The target was a Clostridium protein of the NADPH-dependent FMN reductase family. Its site was a patch of helices and loops, approached by a helical minibinder of 63 residues.

Target sequence: MRILIISDDSNKEDIGSKLQKKLVYKLQERNYNYKNYNIENSDLTHCIGCFKCWINTPGICIYDDLAREINNSIIWSDICILLTPVKFGCYSPTIKRVLDRSIGNILPFFKMINGEMHHAPRYDKYPQLVMIGYGEEITSQEEKTFQDLNRANAINFQKNMAKTYICRNIEEIDKIINDFIKFLENIGGDK

Starting binder: GEEELEKLLEEAKEEVKKVEDPEDKFWLAMAASFYLYKYAKDNLGEEFARENKPKFDEVLQNV

A model of the two together, with the target as the first chain:
């Protein structure tokens, strides 16, 4: 099982930093095969909506920055973890850049999968999306919005759902990581 | 209530204003507008939320 971690590190928030460090430590302790990206807002540019990754350079964005490597790592992975602060129930602008720049991993054409309309897959396999959102004052309404957004993004990963965690304080980190490890054991069966 | 909604609106405007990058600011403003709409719908009713949607969209004016 191959695990990818992409963490928004733009603001160096204490909850986010401790979450990322403890998660990586736990994966190392359990001998999981993983890649980790701590990204800052300046590490990649916005998607400009040009569609050249569909037409001119299929599967490859015209901008040669960190997003090219991240897009390859997404397809490499079985589990893709996005670690983000939550504002107004949404993932950060930095994580939005990651997701927007990843459209080259799917095709512009649609097909019906299990009664739902999807972009057709470019590749044979896509990861299970796991979203870990953090913030001290995340409301239940914001949590629901975050879950709905995460499910919508799972469609681009050829899935019908995304696993979502909300971390409101440092005291919850160990519980979330332990639950995530149980989730891995239930879906993978193997390390 | 309506008083808490006004407070949330002003807080949202301040959060959006802090963001310098125009595209990042637009994303945050869209998120904030939706958040205010949902708060109004869930606490003050759907008709109230629909009638006041232009007010929530004022957050986009900082973009």
């Amino acid at each position: 099982m191959r695990i990818l971690i992409i963490s928004d590190d733009s603001n160096k928030e204490d909850i986010g930093s401790k979450l990322q460090k403890k998660l990586v430590y736990k994966l190392q302790e359990r001998n999981y095969n993983y890649k980790n990206y701590n990204i800052e807002n300046s590490d990649l540019t916005h998607c400009i909506g040009c569609f050249k990754c569909w037409i001119n350079t299929p599967g490859i964005c015209i901008y040669d920055d960190l997003a090219r490597e991240i897009n390859n790592s997404i397809i490499w992975s079985d589990i893709c973890i996005l670690l983000t602060p939550v504002k107004f129930g949404c993932y950060s602008p930095t994580i939005k850049r990651v997701l927007d720049r990843s459209i080259g991993n799917i095709l512009p054409f649609f097909k019906m999968i299990n009664g739902e309309m999807h972009h057709a897959p470019r590749y044979d396999k896509y990861p299970q999306l796991v979203m870990i959102g953090y913030g001290e004052e995340i409301t239940s309404q914001e949590e629901k919005t975050f879950q709905d957004l995460n499910r919508a993004n799972a469609i681009n990963f050829q899935k019908n759902m995304a696993k979502t965690y909300i971390c409101r304080n440092i005291e919850e980190i160990d519980k979330i990581i332990n639950d995530f490890i149980k989730f891995l054991e239930n879906i993978g069966g193997d390390k | 209530g309506e008083e808490e909604l006004e407070k949330l609106l002003e807080e949202a405007k301040e959060e959006v204003k802090k963001v310098e990058d125009p595209e990042d600011k637009f994303w945050l403003a869209m998120a904030a507008s939706f958040y205010l709409y949902k708060y109004a719908k869930d606490n003050l009713g759907e008709e109230f939320a629909r009638e006041n949607k232009p007010k929530f969209d004022e957050v986009l004016q900082n973009v």

The binder's second helix supplied most of the starting interface. At one end, its Asp24 faced target Asn41, His46 and Arg97. In the middle, its Trp27, Leu28, Ala31 and Ala32 covered a largely nonpolar stretch including target Phe88, Cys90, Tyr91 and Pro93. At the other end, its Phe34, Tyr35 and Lys38 lay along target Gln141, Glu142 and Thr145.

All structures and outcomes were computed, not measured, with each effect judged by comparing predicted interfaces. Every candidate was built from and compared with the parent, meaning the best design so far. Changes always refer to the binder.

The first candidate, p.Tyr35Gln, scored below the parent. The tyrosine had rested against target Phe88, Gln141 and Glu142, with a backbone hydrogen bond to Gln141. Glutamine kept Phe88 and Glu142 and found a hydrogen bond to target Thr145, but both it and binder Lys38 lost Gln141. The new polar contact apparently did not make up for the broad aromatic ring.

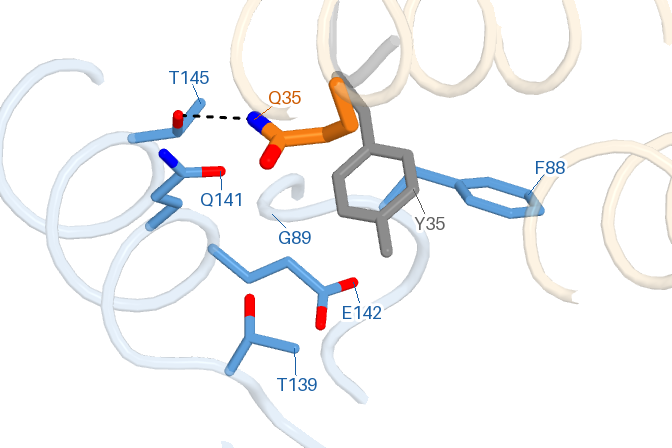
The p.Tyr35Gln change, with the old side chain gray, the new one orange, and target residues including Phe88, Gln141, Glu142 and Thr145 blue. Each close-up shows one of several predicted models, with close polar atoms joined by dashes; the text follows the consensus of the predictions, so the two can differ.

With p.Ala32Gly and p.Lys38Gln together, predicted affinity fell. Position 32 now only grazed target Phe88, and position 38 scarcely reached target Gln141. Binder Trp27 and Tyr35 also lost their hydrogen bonds. Glycine removes a methyl group and tends to loosen a helix, which could explain such scattered losses, although neither change was tested alone.

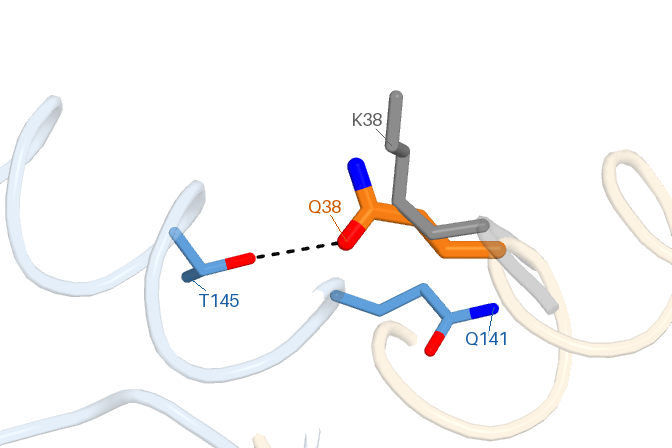
The p.Lys38Gln change beside target Gln141 and Thr145.

The p.Asp24Glu candidate scored far below the parent. Aspartate had hydrogen-bonded to target Asn41 and His46, touched Pro93 and formed a salt bridge with Arg97. With glutamate, the binder could not be placed reliably. Both side chains are negative, so the likely difficulty was geometric: an extra methylene moves the carboxylate relative to several partners at once.

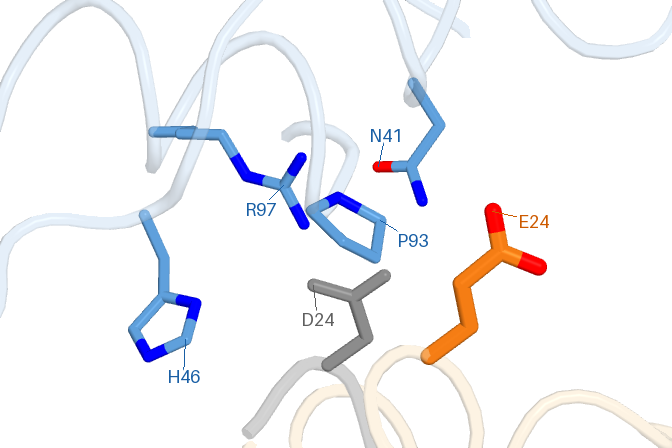
The p.Asp24Glu change among target Asn41, His46, Pro93 and Arg97.

Predicted affinity fell sharply with p.Trp27Asp. The tryptophan had nestled against target Cys90, Tyr91, Pro93 and Lys96 while donating a hydrogen bond to the Tyr91 backbone. No dependable arrangement emerged for the candidate. A small, charged aspartate offers neither the surface nor the donor of an indole ring, and probably suited this patch poorly.

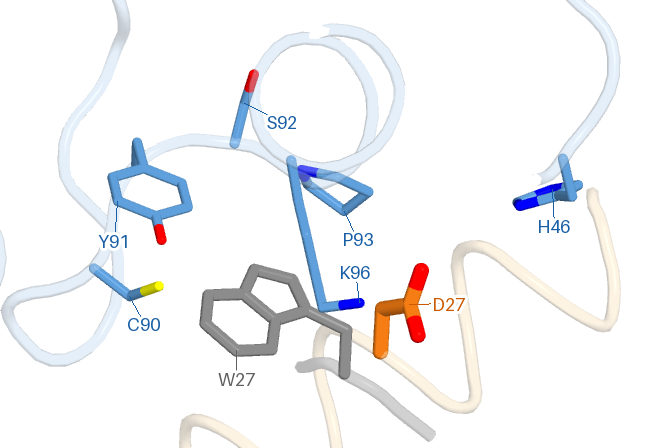
The p.Trp27Asp change near target Cys90, Tyr91, Pro93 and Lys96.

Next, p.Lys38Asn scored above the parent and was carried forward. Asparagine lay against target Gln141, just as lysine had, so the contacts did not explain the gain. A compact, neutral amide may simply sit more comfortably beside that glutamine than a long, flexible, charged side chain.

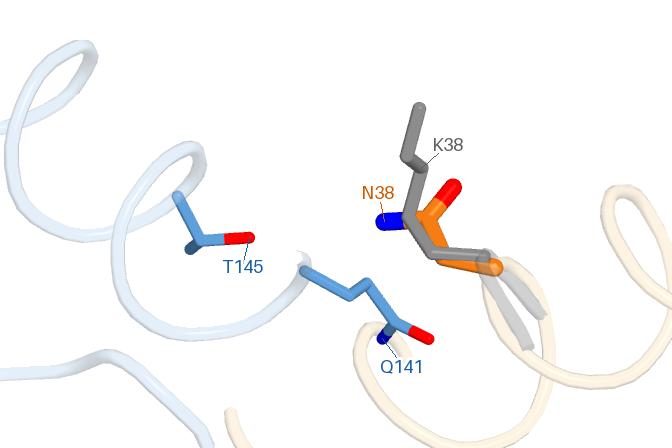
The p.Lys38Asn change with target Gln141 and Thr145.

Combining p.Glu23Ser and p.Phe26Glu raised predicted affinity, and this candidate became the parent. Near the start of the second helix, serine preserved the contact with target His46, while position 26 had no lasting contact before or after. Binder Trp27 additionally reached target Leu149. Better seating of the tryptophan may have helped, but neither change could be credited separately.

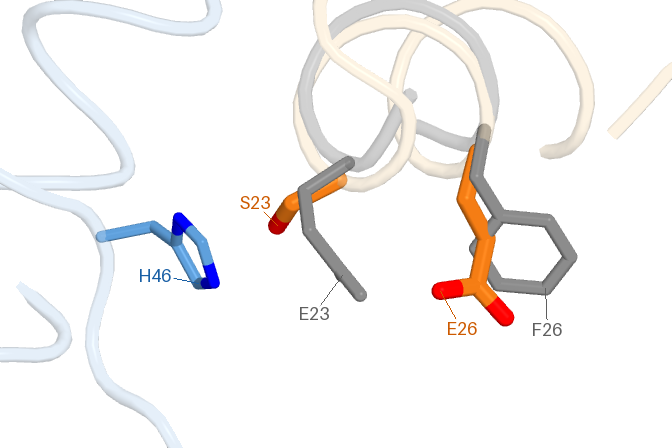
The p.Glu23Ser and p.Phe26Glu changes with target His46.

A candidate carrying p.Pro22Lys and p.Tyr39Phe scored about level with the parent and was not kept. Neither residue at position 22 engaged the target steadily. At the helix's other end, Tyr39 had made a backbone hydrogen bond to target Gln141, which phenylalanine merely brushed. That bond seemed to matter little, unless the two changes offset each other.

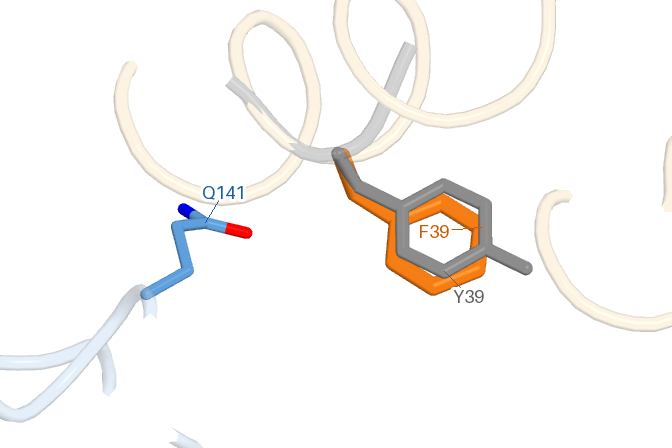
The p.Tyr39Phe change beside target Gln141.

Pairing p.Leu28Phe with p.Tyr35Phe brought a large fall in predicted affinity. Leu28 had touched target Phe88, and the bulkier ring reached Lys87 and Pro93 as well. Phe35 retained target Phe88 and Glu142 but lacked the backbone hydrogen bond to Gln141. Binder Trp27 lost its hydrogen bond and its contact with target Leu149, binder Phe34 left target Thr145, and binder Glu11 approached the like charge of target Glu137. Extra contact at one position had apparently come with a poorer fit elsewhere.

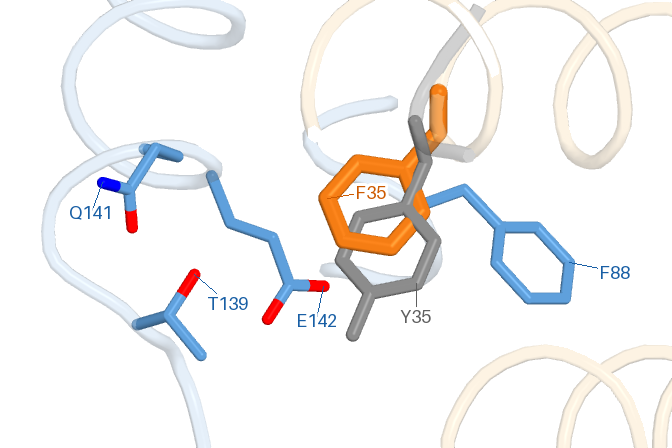
The p.Tyr35Phe change near target Phe88, Thr139, Gln141 and Glu142.

With p.Met30Ile and p.Asn52Gln, the candidate scored above the parent, and both changes were retained. Neither position, in the second and third helices respectively, held a steady contact with the target before or after. Binder Leu28 shifted from target Phe88 to Pro93. An indirect effect through the binder's own fold is plausible, but the contacts left the cause open.

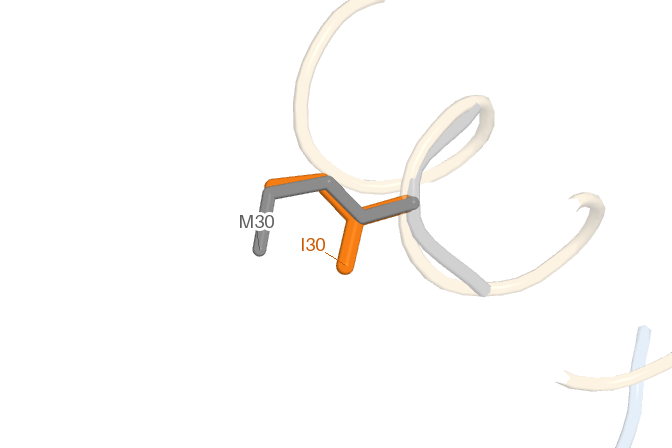
The p.Met30Ile change, with no target residue near enough to draw.

Tried alone, p.Leu28Phe scored far below this parent. Leucine had rested on target Pro93, whereas the phenylalanine candidate had no trustworthy placement. Both residues are hydrophobic, so the rigid ring was probably too bulky or awkwardly shaped for the space. This suggested that it had also contributed to the earlier fall alongside p.Tyr35Phe.

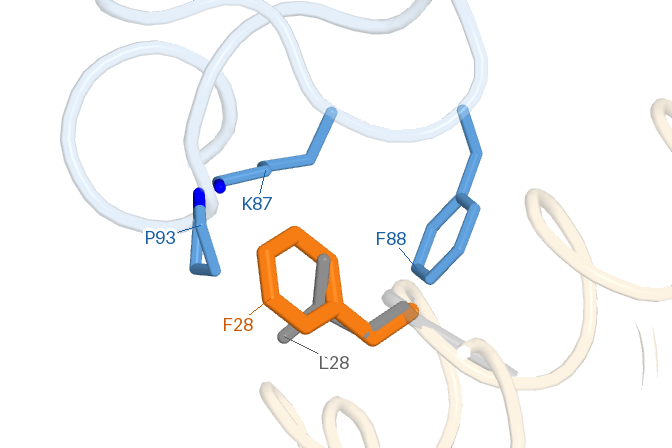
The p.Leu28Phe change among target Lys87, Phe88 and Pro93.

The change p.Asn38Ser lowered predicted affinity. Serine still touched target Gln141, and binder Tyr35 even gained packing there, so no lost contact accounted for the result. Because asparagine outscored both the longer lysine and the shorter serine, its intermediate reach or its amide may have been what suited this position.

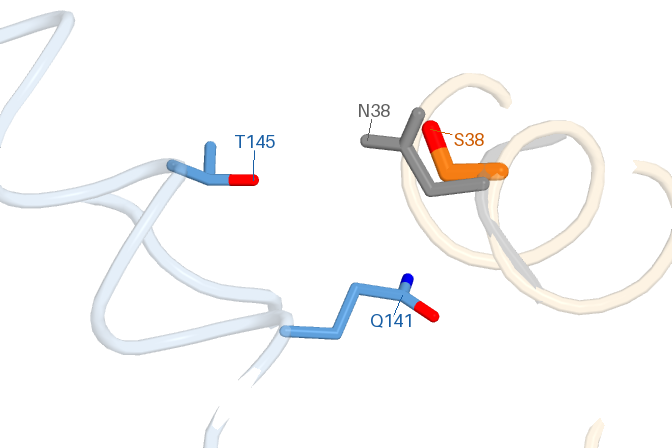
The p.Asn38Ser change beside target Gln141 and Thr145.

When p.Trp27Phe accompanied p.Asn38Ser, predicted affinity fell steeply. Phenylalanine kept target Cys90, Tyr91, Pro93 and Lys96, but missed Leu149 and could not donate a hydrogen bond to the Tyr91 backbone. Ser38 stayed against target Gln141. Binder Ala31 lost target Phe88, and binder Tyr35 exchanged its backbone hydrogen bond to Gln141 for a hydrogen bond to target Thr139. The fall exceeded that from serine alone, suggesting that position 27 needed more than just an aromatic ring.

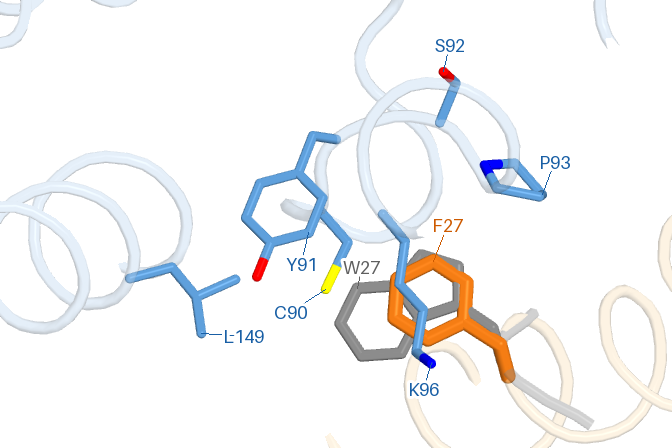
The p.Trp27Phe change with target Cys90, Tyr91, Pro93, Lys96 and Leu149.

The candidate with p.Ala32Glu and p.Tyr35Ile scored far below the parent. Both original residues had leaned on target Phe88. The binder now adopted a different pose, with Glu32 skimming target Phe51 and Ile35 against target Ile55. Crowding a charge against Phe88, removing the tyrosine ring, or both could have disfavored the earlier arrangement.

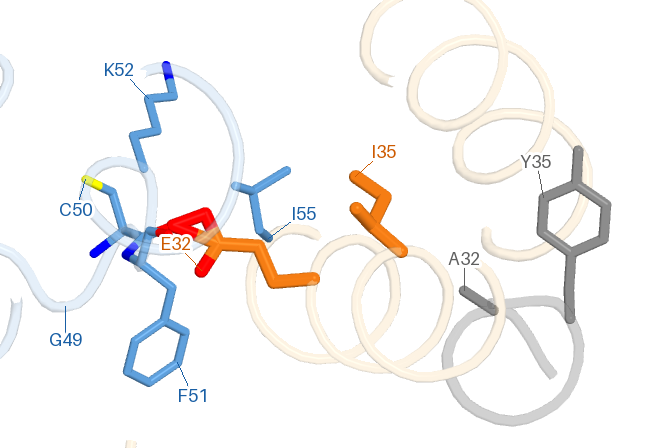
The p.Tyr35Ile and p.Ala32Glu changes near target Phe51 and Ile55, with the old binder laid onto the new pose.

Together, p.Ala31Met and p.Phe34Asn caused a large drop in predicted affinity. Ala31 had fitted against target Phe88 and Cys90, and methionine kept only Cys90. Asn34 gave up the phenylalanine's contact with target Thr145. Binder Trp27 and Tyr35 lost their hydrogen bonds, while Leu28 moved back from target Pro93 to Phe88. Adding bulk on one helical turn and removing it from the next may have unsettled the whole face.

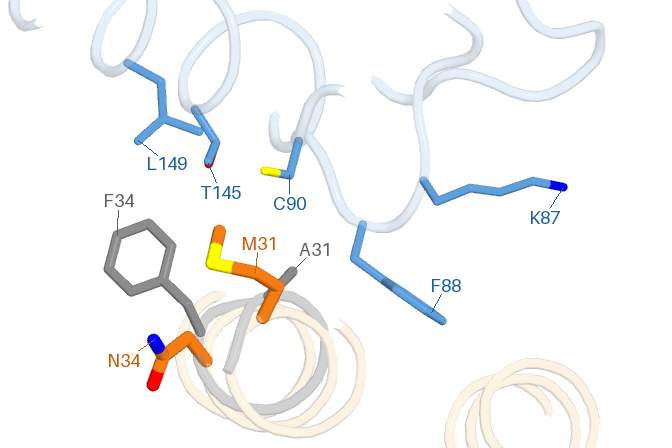
The p.Ala31Met and p.Phe34Asn changes near target Phe88, Cys90 and Thr145.

Another pair, p.Trp27Leu and p.Tyr39Glu, scored far below the parent. The candidate gave no reliable binding geometry, so its contacts could not be read. Tyr39 had by now only grazed target Gln141, whereas Trp27 was extensively engaged. Losing the indole was therefore the likelier cause, though the added charge could have contributed.

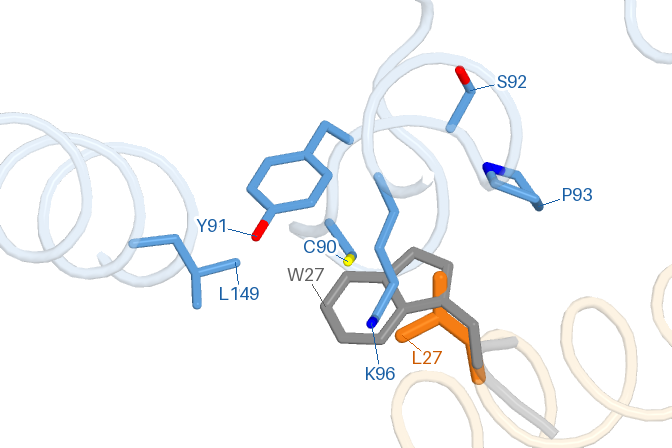
The p.Trp27Leu change among target Cys90, Tyr91, Pro93, Lys96 and Leu149.

In the first helix, p.Ala12Phe lowered predicted affinity. Alanine and phenylalanine both contacted target Phe88, and binder Leu28 regained that residue too. The contacts offered no clear reason for the fall, although a large ring may have been hard to accommodate where two binder helices already met Phe88.

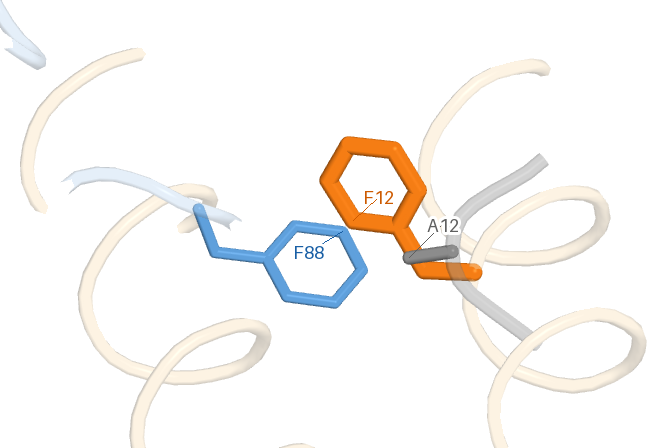
The p.Ala12Phe change beside target Phe88.

With p.Asp24Ile and p.Tyr35Gln, the candidate scored far below the parent. Asp24 had hydrogen-bonded to target Asn41 and paired with Arg97, neither of which isoleucine's side chain can do, and Tyr35 had lain against target Phe88 and Glu142. The binder's position now became uncertain. Since p.Tyr35Gln alone had cost less in an earlier parent, losing the carboxylate probably added substantially to the fall.

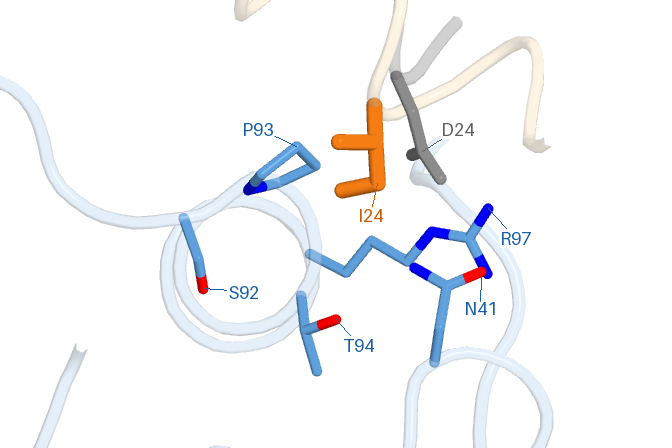
The p.Asp24Ile change near target Asn41, Pro93 and Arg97, with the candidate laid onto the earlier design's pose.

The best design overall carried p.Glu23Ser, p.Phe26Glu, p.Met30Ile, p.Lys38Asn and p.Asn52Gln. It scored far above the starting binder, and its interface was predicted with confidence.

Final binder: GEEELEKLLEEAKEEVKKVEDPSDKEWLAIAASFYLYNYAKDNLGEEFAREQKPKFDEVLQNV

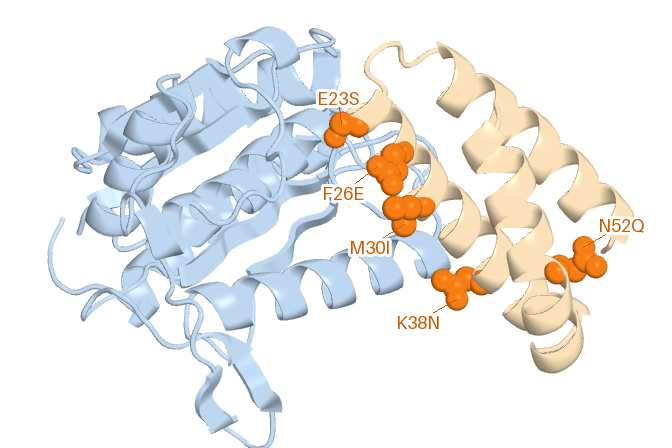
The whole final complex, with the target pale blue, the binder pale orange, and side chains that differ from the start as orange spheres.

The predictions favored a binder that kept the central contacts of its second helix. At position 24, that meant a short acidic aspartate meeting target Asn41 and Arg97. At 27, it meant tryptophan, covering the patch around target Pro93 and hydrogen-bonding to the Tyr91 backbone. Leucine was preferred to phenylalanine at 28, and tyrosine to glutamine at 35. Small alanines at 12, 31 and 32 suited target Phe88, and phenylalanine at 34 suited target Thr145, although the evidence for 31, 32 and 34 came only from paired changes.

Gains in predicted affinity came at the margins and away from the interface: asparagine at 38, serine at 23 with glutamate at 26, and isoleucine at 30 with glutamine at 52. The predictions argued against lengthening or neutralizing binder Asp24, shrinking Trp27, stripping the rings from positions 34 and 35, or crowding larger side chains around target Phe88.